User: An arginine on a helix of this target, the signal recognition particle 19 kDa protein from a Candidatus Bathyarchaeota archaeon, reaches between the two chains of an antibody Fv.

The target is: MKLKNRVIVWLVYLDSKRSRRSGRRLPRDIAVDNPKLEELIEAAKKLNLNPEAYPNKAYPRSWWDETGYIIVDKKWPKQELLKKLAEEIAKIRIDKSKMISR

The starting Fv is: VH: EVKLHQSGAELVNPGASVKISCKAPGYTFTDNYTEWVKQRPGHGLEWIGEIDHNVDFTNYNEKFKDKATFTADTSSNTAYMQLSSLTSDDSAVYYCAKNNNIYWGQGTTVTVSS VL: DIELTQSPSSMYASLGERVTITCKASQDIKKKVNWFQQKPGKSPKTLIYHATKLLDGVPSRFSGSGSGQDYSLIISSLEFEDMGIYYCLQGHGDYVTFGGGTKLELK

Here is the predicted structure of the unmutated complex.
Amino acid sequence: MKLKNRVIVWLVYLDSKRSRRSGRRLPRDIAVDNPKLEELIEAAKKLNLNPEAYPNKAYPRSWWDETGYIIVDKKWPKQELLKKLAEEIAKIRIDKSKMISR
Amino acid sequence: EVKLHQSGAELVNPGASVKISCKAPGYTFTDNYTEWVKQRPGHGLEWIGEIDHNVDFTNYNEKFKDKATFTADTSSNTAYMQLSSLTSDDSAVYYCAKNNNIYWGQGTTVTVSS
Amino acid sequence: DIELTQSPSSMYASLGERVTITCKASQDIKKKVNWFQQKPGKSPKTLIYHATKLLDGVPSRFSGSGSGQDYSLIISSLEFEDMGIYYCLQGHGDYVTFGGGTKLELK
């Protein structure tokens, strides 16, 4: 599949619990603890990235674990895109935490 | 069948730089990383690091972070490693590898003259 | 870094003999082990990945086993073409490291 102005974002890219070889592509302090594909999809929608989700796919180096990926618009340089997605997941978690505590 | 083609042997002066290429046939969005390995007689094999072409992410072995620089051209499915400030300790055979060190290039011999 | 200790460092074996080469890791590496063969002047040729998976095109006399810190490469019946140096490598954690190699020679 040829991607024109689109980027594949594996869920594991954002996972602070994974090693760099097992898929993490952000520093641990920016990454997300145990991210969920649903959170990644919601973050991508809030950032207007037109996500397409593929939930039953495994990252090649962890072929036994179907964590999934999304395909999104390349709105920023790729590393900045990953950072913004992780930051947006953190915002979603904070907002949900505030709703529950009230 | 995956065939990795590396650029040819290099004979260089101390203090110079070299850039080694590694080209793989075809491109898929799920197979976009390249690893680099150094081999010297008496020193075994040493992993230099890797680049994920998909998201332009580099992961260097700390020992080589000031020696090696990885880049890639995803349109040509070619990865590059530049070695800087060459010394005799950099004389080695350098391999690229893909698919989690399953497929290996033919090797590039770098010889740093005295 | 994760250290890999291969044993033996070299060995002699006869044609048809069962050969076992071991690789011990300094910590649990979750089966993230490849085995490869290298003949003099040649590039590495992968035999086994993920500790036990035989790469397509590799003869079935090769197999891998192990878990945790302890892994083995097995050649069930040695053939002349199997002479060379065998290595393990691990890809657990952030870095790859290699075993010291095992030189396999005809007795």

How do they meet?

Model: All structures and outcomes here are computed rather than measured, with binding predicted from the score a model gives the interface. That arginine, R21, and its neighbour R61 form salt bridges with VH E35 and VH E50. R25 pairs with VH D52, and R20 with VL D94. Numbering is sequential along each chain, and residues without a VH or VL label are the target's.

User: What does VH D52A, in CDR-H2, do?

Model: It makes a far poorer predicted binder. The aspartate lies against R25 and forms a salt bridge, which alanine cannot do. The variant finds no reliable pose, suggesting that this pairing anchors the loop.

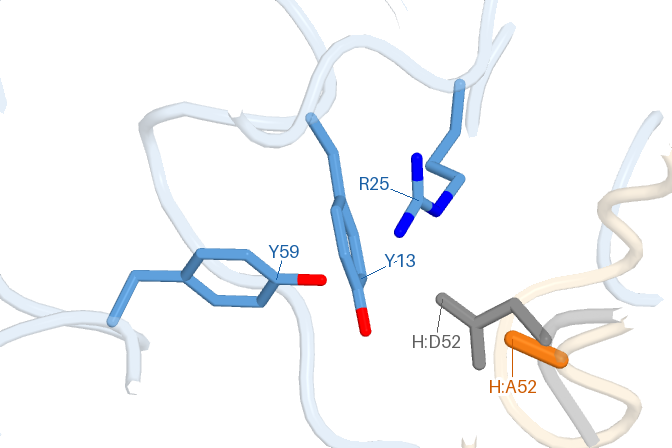
VH D52A is overlaid on the parent's pose near Y13, R25 and Y59, with the old side chain gray, the new orange and target residues blue. Each close-up shows one of several predicted models, with close polar atoms joined by dashes; the text follows the consensus of the predictions, so the two can differ.

User: And VH N101F with VL L55K?

Model: This variant is superior by the score and becomes the parent. VH 101, in CDR-H3, only grazes R21 before and after, and VL 55, in CDR-L2, makes no lasting contact. Elsewhere, VL G93 gains a backbone hydrogen bond with R21 and VL D94 a salt bridge with R24, while some packing on M1 and R61 goes. The benefit may be indirect, and neither substitution can be credited alone.

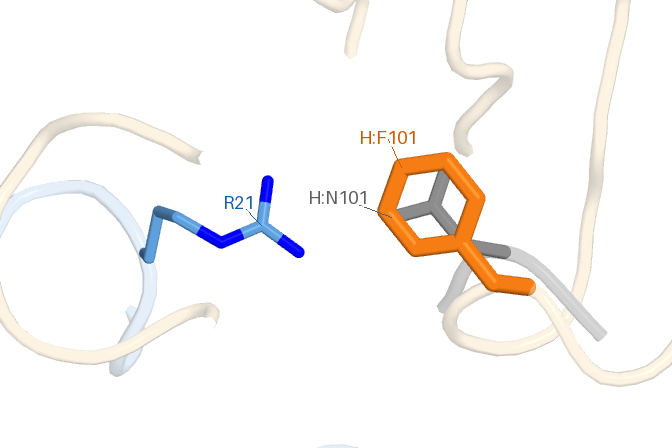
VH N101F is shown with R21.

User: What about VH N59H, in CDR-H2?

Model: It is predicted to be deleterious. Histidine keeps asparagine's hydrogen bond and packing with R20 and also reaches R21, but the VL CDR-L3 backbone loses hydrogen bonds to S19 and R21. The ring may crowd that junction.

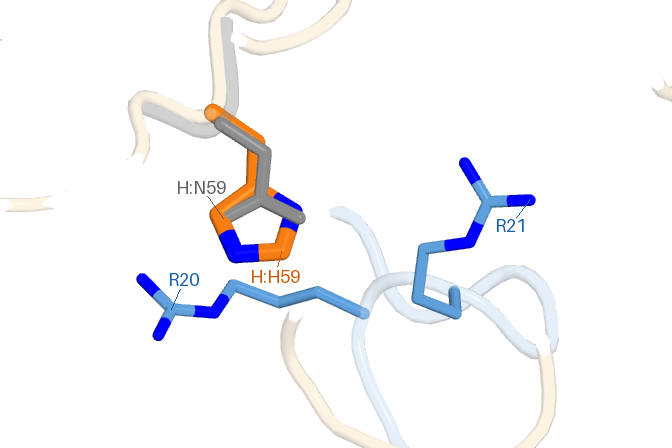
VH N59H is shown with R20 and R21.

User: How does VH D52N with VL G93R/Y95F fare?

Model: It is far inferior by the score, with no dependable pose. The amide removes the charge facing R25. In CDR-L3, arginine replaces a glycine whose backbone binds S19 and R21, and phenylalanine replaces a tyrosine that skims R21. Losing an acid while adding a base probably suits this positive surface badly.

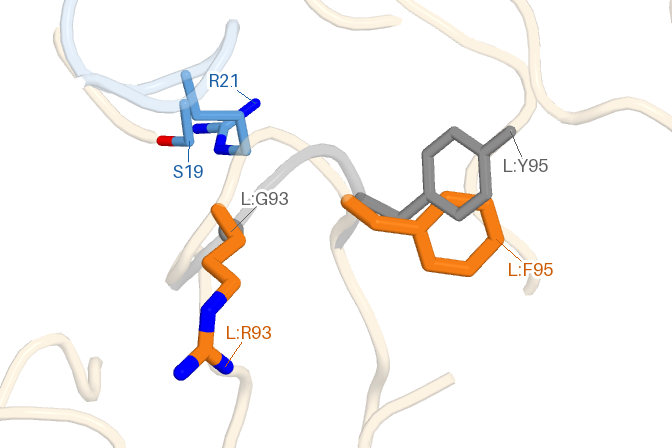
VL G93R/Y95F is overlaid on the parent's pose near S19 and R21.

User: What happens with VH E50P/D56N, both in CDR-H2?

Model: Predicted binding is much poorer. Proline gives up the salt bridges to R21 and R61 and may distort the backbone, while VH 56 loses only a faint touch on K78 and Q79. Nearby, VH V55 lets go of Q79 and L82.

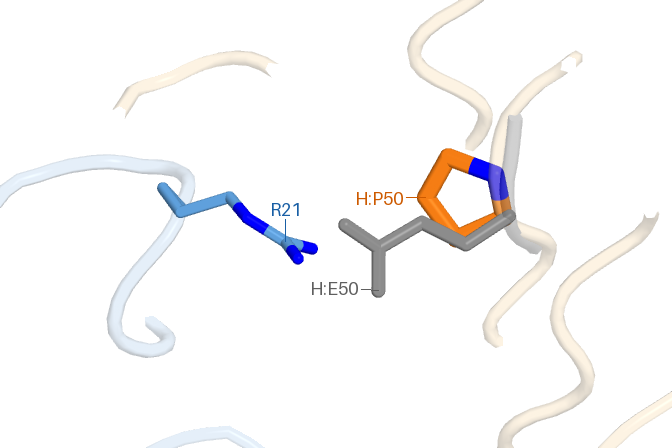
VH E50P is shown near R21, with the parent overlaid on the variant's pose.

User: And VH E35Q with VL Y95S?

Model: The pair is predicted to be strongly deleterious, and no convincing pose emerges. Glutamine keeps the shape of the CDR-H1 glutamate but lacks the charge for R21 and R61. That is the likelier cause, although removing the VL tyrosine beside R21 may contribute.

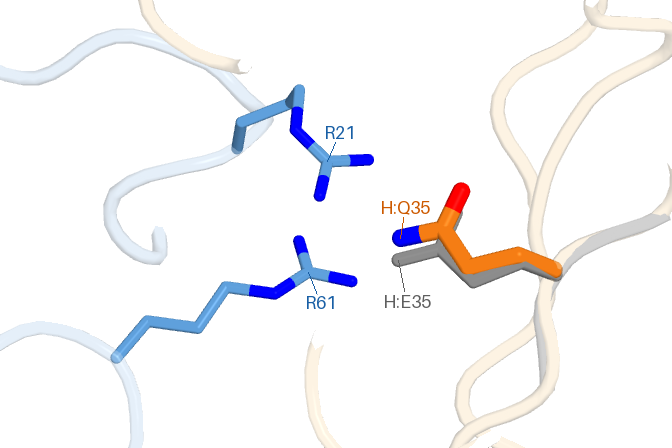
VH E35Q is overlaid on the parent's pose near R21 and R61.

User: What of VH N100Y with VL V96S, in the two CDR3 loops?

Model: The variant is inferior by the score. Tyrosine trades asparagine's hydrogen bond to R21 for packing against R61, and VH E35 loses its salt bridge to R61, perhaps because the ring intrudes. The serine adds a hydrogen bond to R21, apparently without making up the difference.

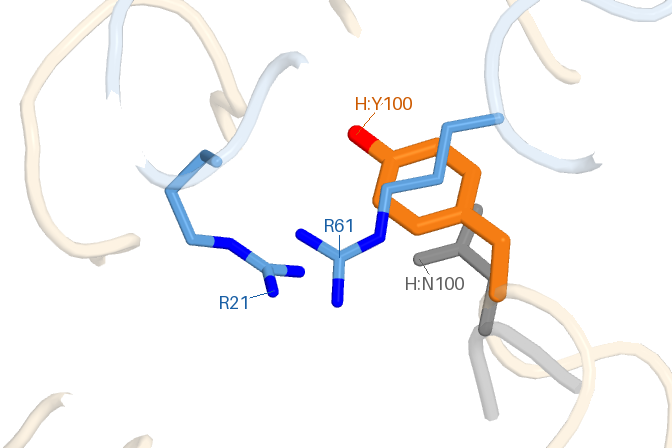
VH N100Y is shown with R21 and R61.

User: And VL V96A alone?

Model: It is predicted to be neutral, so the parent stays. Alanine rests against R21 as valine does, suggesting that the branched side chain is dispensable. The loop's backbone loses hydrogen bonds to R21 but gains bonding to S19.

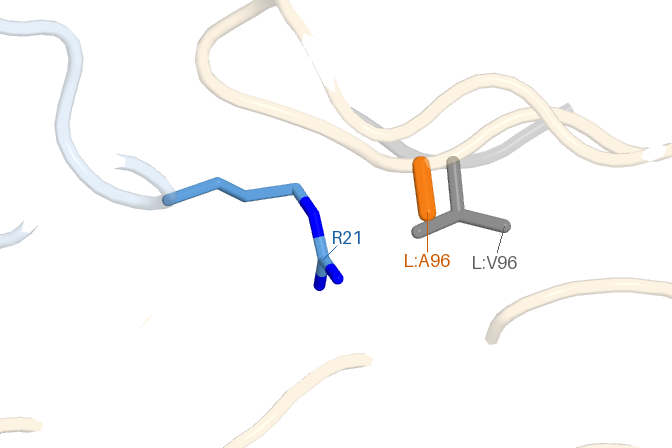
VL V96A is shown with R21.

User: What does VH E50Y/D52Y give?

Model: It gives a far poorer predicted binder that cannot be placed with confidence. The acids pair with R21, R61 and R25. Tyrosines can stack on arginines, but here bulky neutral rings seem no substitute for charge.

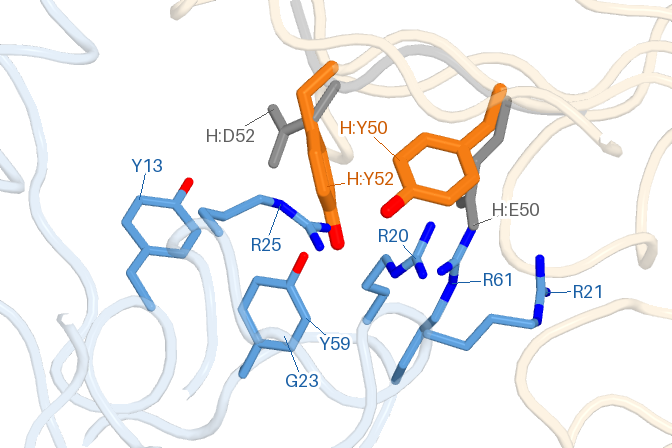
VH E50Y/D52Y is overlaid on the parent's pose near R21, R25, R61 and their neighbours.

User: How about VH D31V, in CDR-H1?

Model: By the score it is about level with the parent, and it is not kept. Valine packs against W10 and P60, where aspartate has no stable contact, but VH N54 loses its hydrogen bonds to I8 and Y13. The gains and losses may cancel.

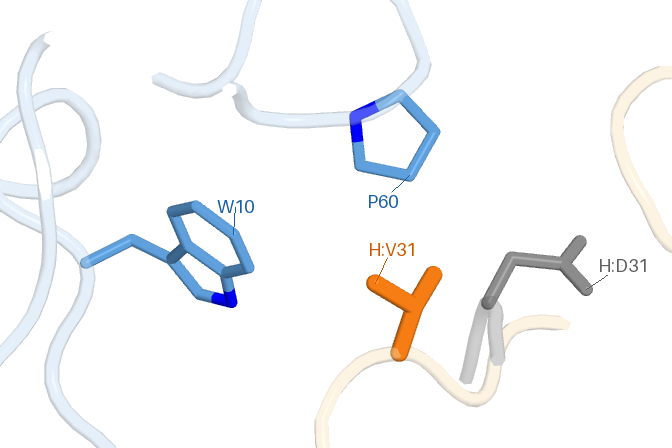
VH D31V is shown with W10 and P60.

User: And VH H53R with VL G93S/D94E?

Model: Together they are predicted to be strongly deleterious. VH 53 only brushes K78 either way. The serine loses glycine's backbone hydrogen bonds to S19 and R21, and the longer acid bridges R24 and R28 instead of R20 and R24. Altered CDR-L3 geometry or the added positive charge could be responsible.

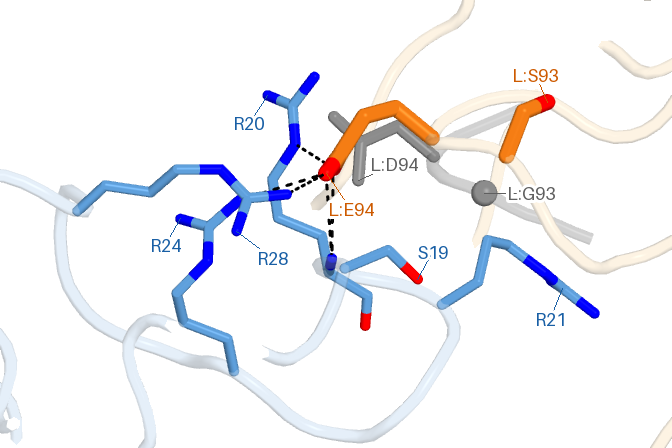
VL G93S/D94E is shown with S19, R20, R21, R24 and R28.

User: What about VL K32R/K53F/H92G, one in each VL CDR?

Model: This is a better predicted binder and becomes the parent. Arginine keeps lysine's packing on W64, adds S22, and hydrogen-bonds to S62 and the R61 backbone, despite the like charge of R18 nearby. Phenylalanine takes over the contact with W63, a natural aromatic partner, and glycine just reaches S19. The arginine's contacts change most, but no variant isolates its effect.

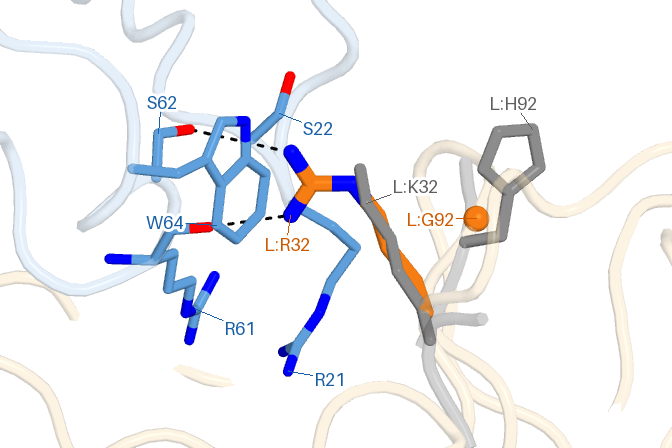
VL K32R/H92G is shown with R21, S22, R61, S62 and W64.

User: How does VH N54H with VL G93L compare?

Model: It is far inferior by the score and yields no trustworthy pose. In the parent, the CDR-H2 asparagine hydrogen-bonds with I8, Y13 and K78, and the glycine backbone with S19. Larger side chains may disrupt either arrangement.

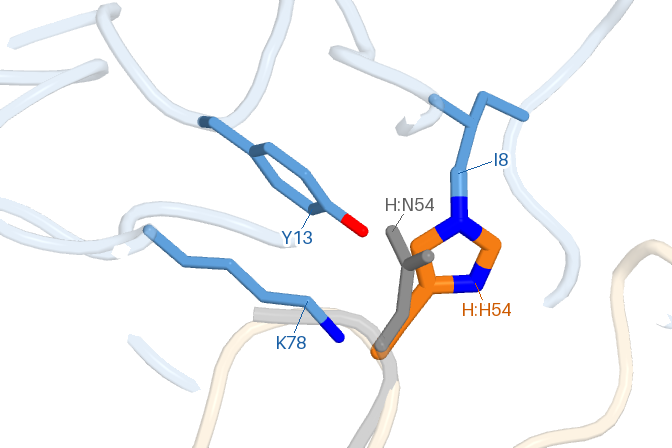
VH N54H is shown with I8, Y13 and K78.

User: And VL D94A, in CDR-L3?

Model: Predicted binding is much poorer. Aspartate packs against R20, bonds to its backbone and forms salt bridges with R24 and R28, whereas alanine merely grazes R21. This acid looks like another anchor.

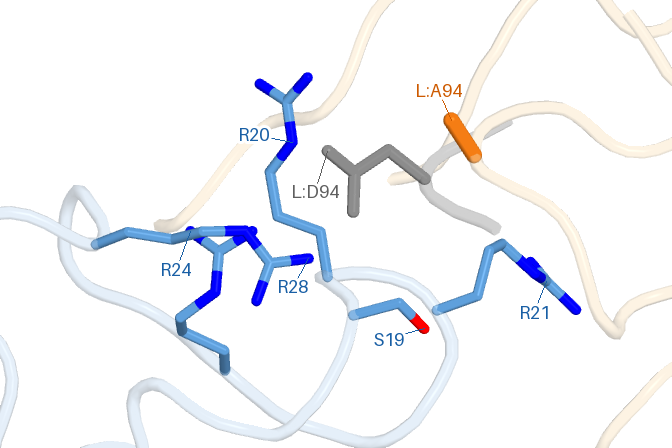
VL D94A is shown with S19, R20, R21, R24 and R28.

User: What does VH Y33V, in CDR-H1, do?

Model: It is predicted to be beneficial and is carried forward. Tyrosine lies against R61, while valine only skims R25, Y59 and R61, and VL R32 loses its hydrogen bond to S62. The contacts do not explain the gain.

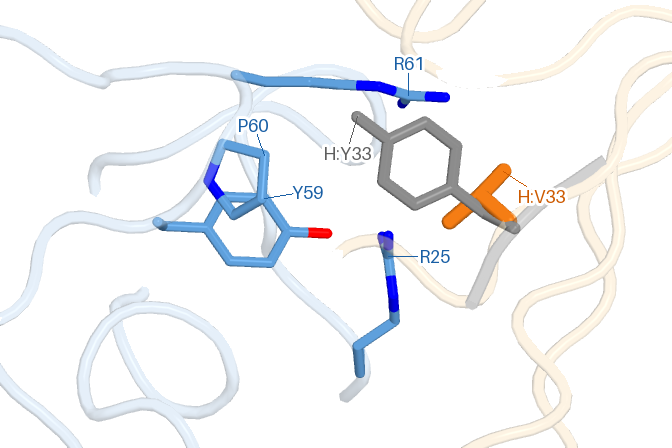
VH Y33V is shown with R25, Y59, P60 and R61.

User: And VH N59Y/N100T?

Model: That variant is far inferior by the score. Tyrosine packs against R20 and R21 but loses the hydrogen bond to R20. Threonine loses the hydrogen bond to R21 and the packing on R61. Asparagine's compact amide seems to fit these sites better.

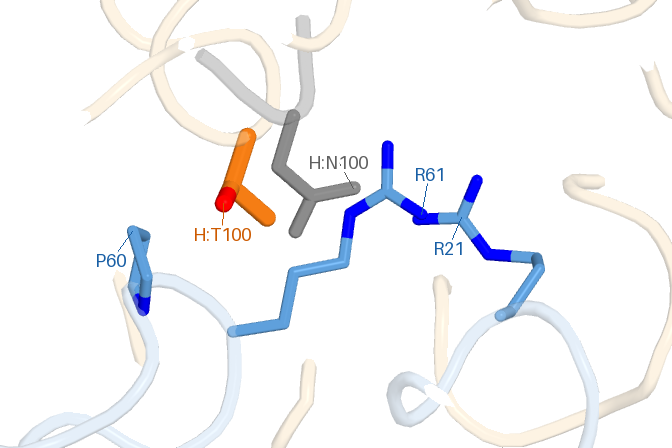
VH N100T is shown with R21, P60 and R61.

User: Which design is best overall, and what does this target want?

Model: The best carries VH Y33V/N101F and VL K32R/K53F/L55K/H92G. It is a far better predicted binder than the start, with a confidently modelled interface.

Its sequence is: VH: EVKLHQSGAELVNPGASVKISCKAPGYTFTDNVTEWVKQRPGHGLEWIGEIDHNVDFTNYNEKFKDKATFTADTSSNTAYMQLSSLTSDDSAVYYCAKNNFIYWGQGTTVTVSS VL: DIELTQSPSSMYASLGERVTITCKASQDIKKRVNWFQQKPGKSPKTLIYHATFLKDGVPSRFSGSGSGQDYSLIISSLEFEDMGIYYCLQGGGDYVTFGGGTKLELK

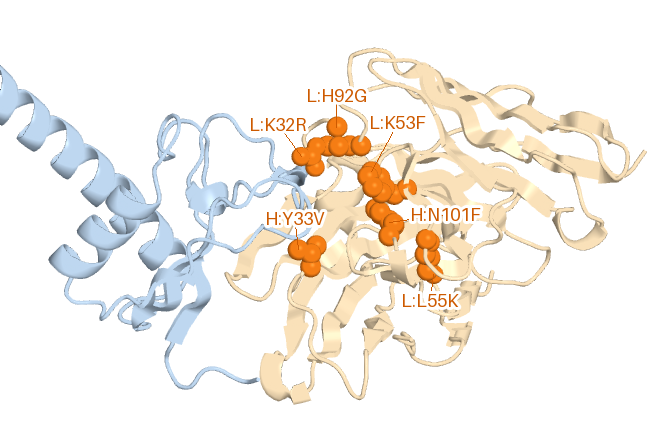
The final complex shows the target in pale blue and the binder in pale orange, with side chains that differ from the start as orange spheres.

The predictions favor acids facing the arginine cluster: VH E35 and VH E50 for R21 and R61, VH D52 for R25, and VL D94 for R20 and R24. Single substitutions support the aspartates, while the evidence for the glutamates comes from combinations.

Around them, the predictions favor hydrogen-bonding asparagines at VH 54, 59 and 100, glycine at VL 93, and valine over tyrosine at VH 33. VL 96 accepts valine or alanine. VH V55 and VH F57 supply nonpolar packing, though neither is varied. Beside W63 and W64, VL R32 and VL F53 are favored as a set with VL G92. The things to avoid are neutralizing the core acids and putting bulky rings in place of those asparagines, even when that adds packing.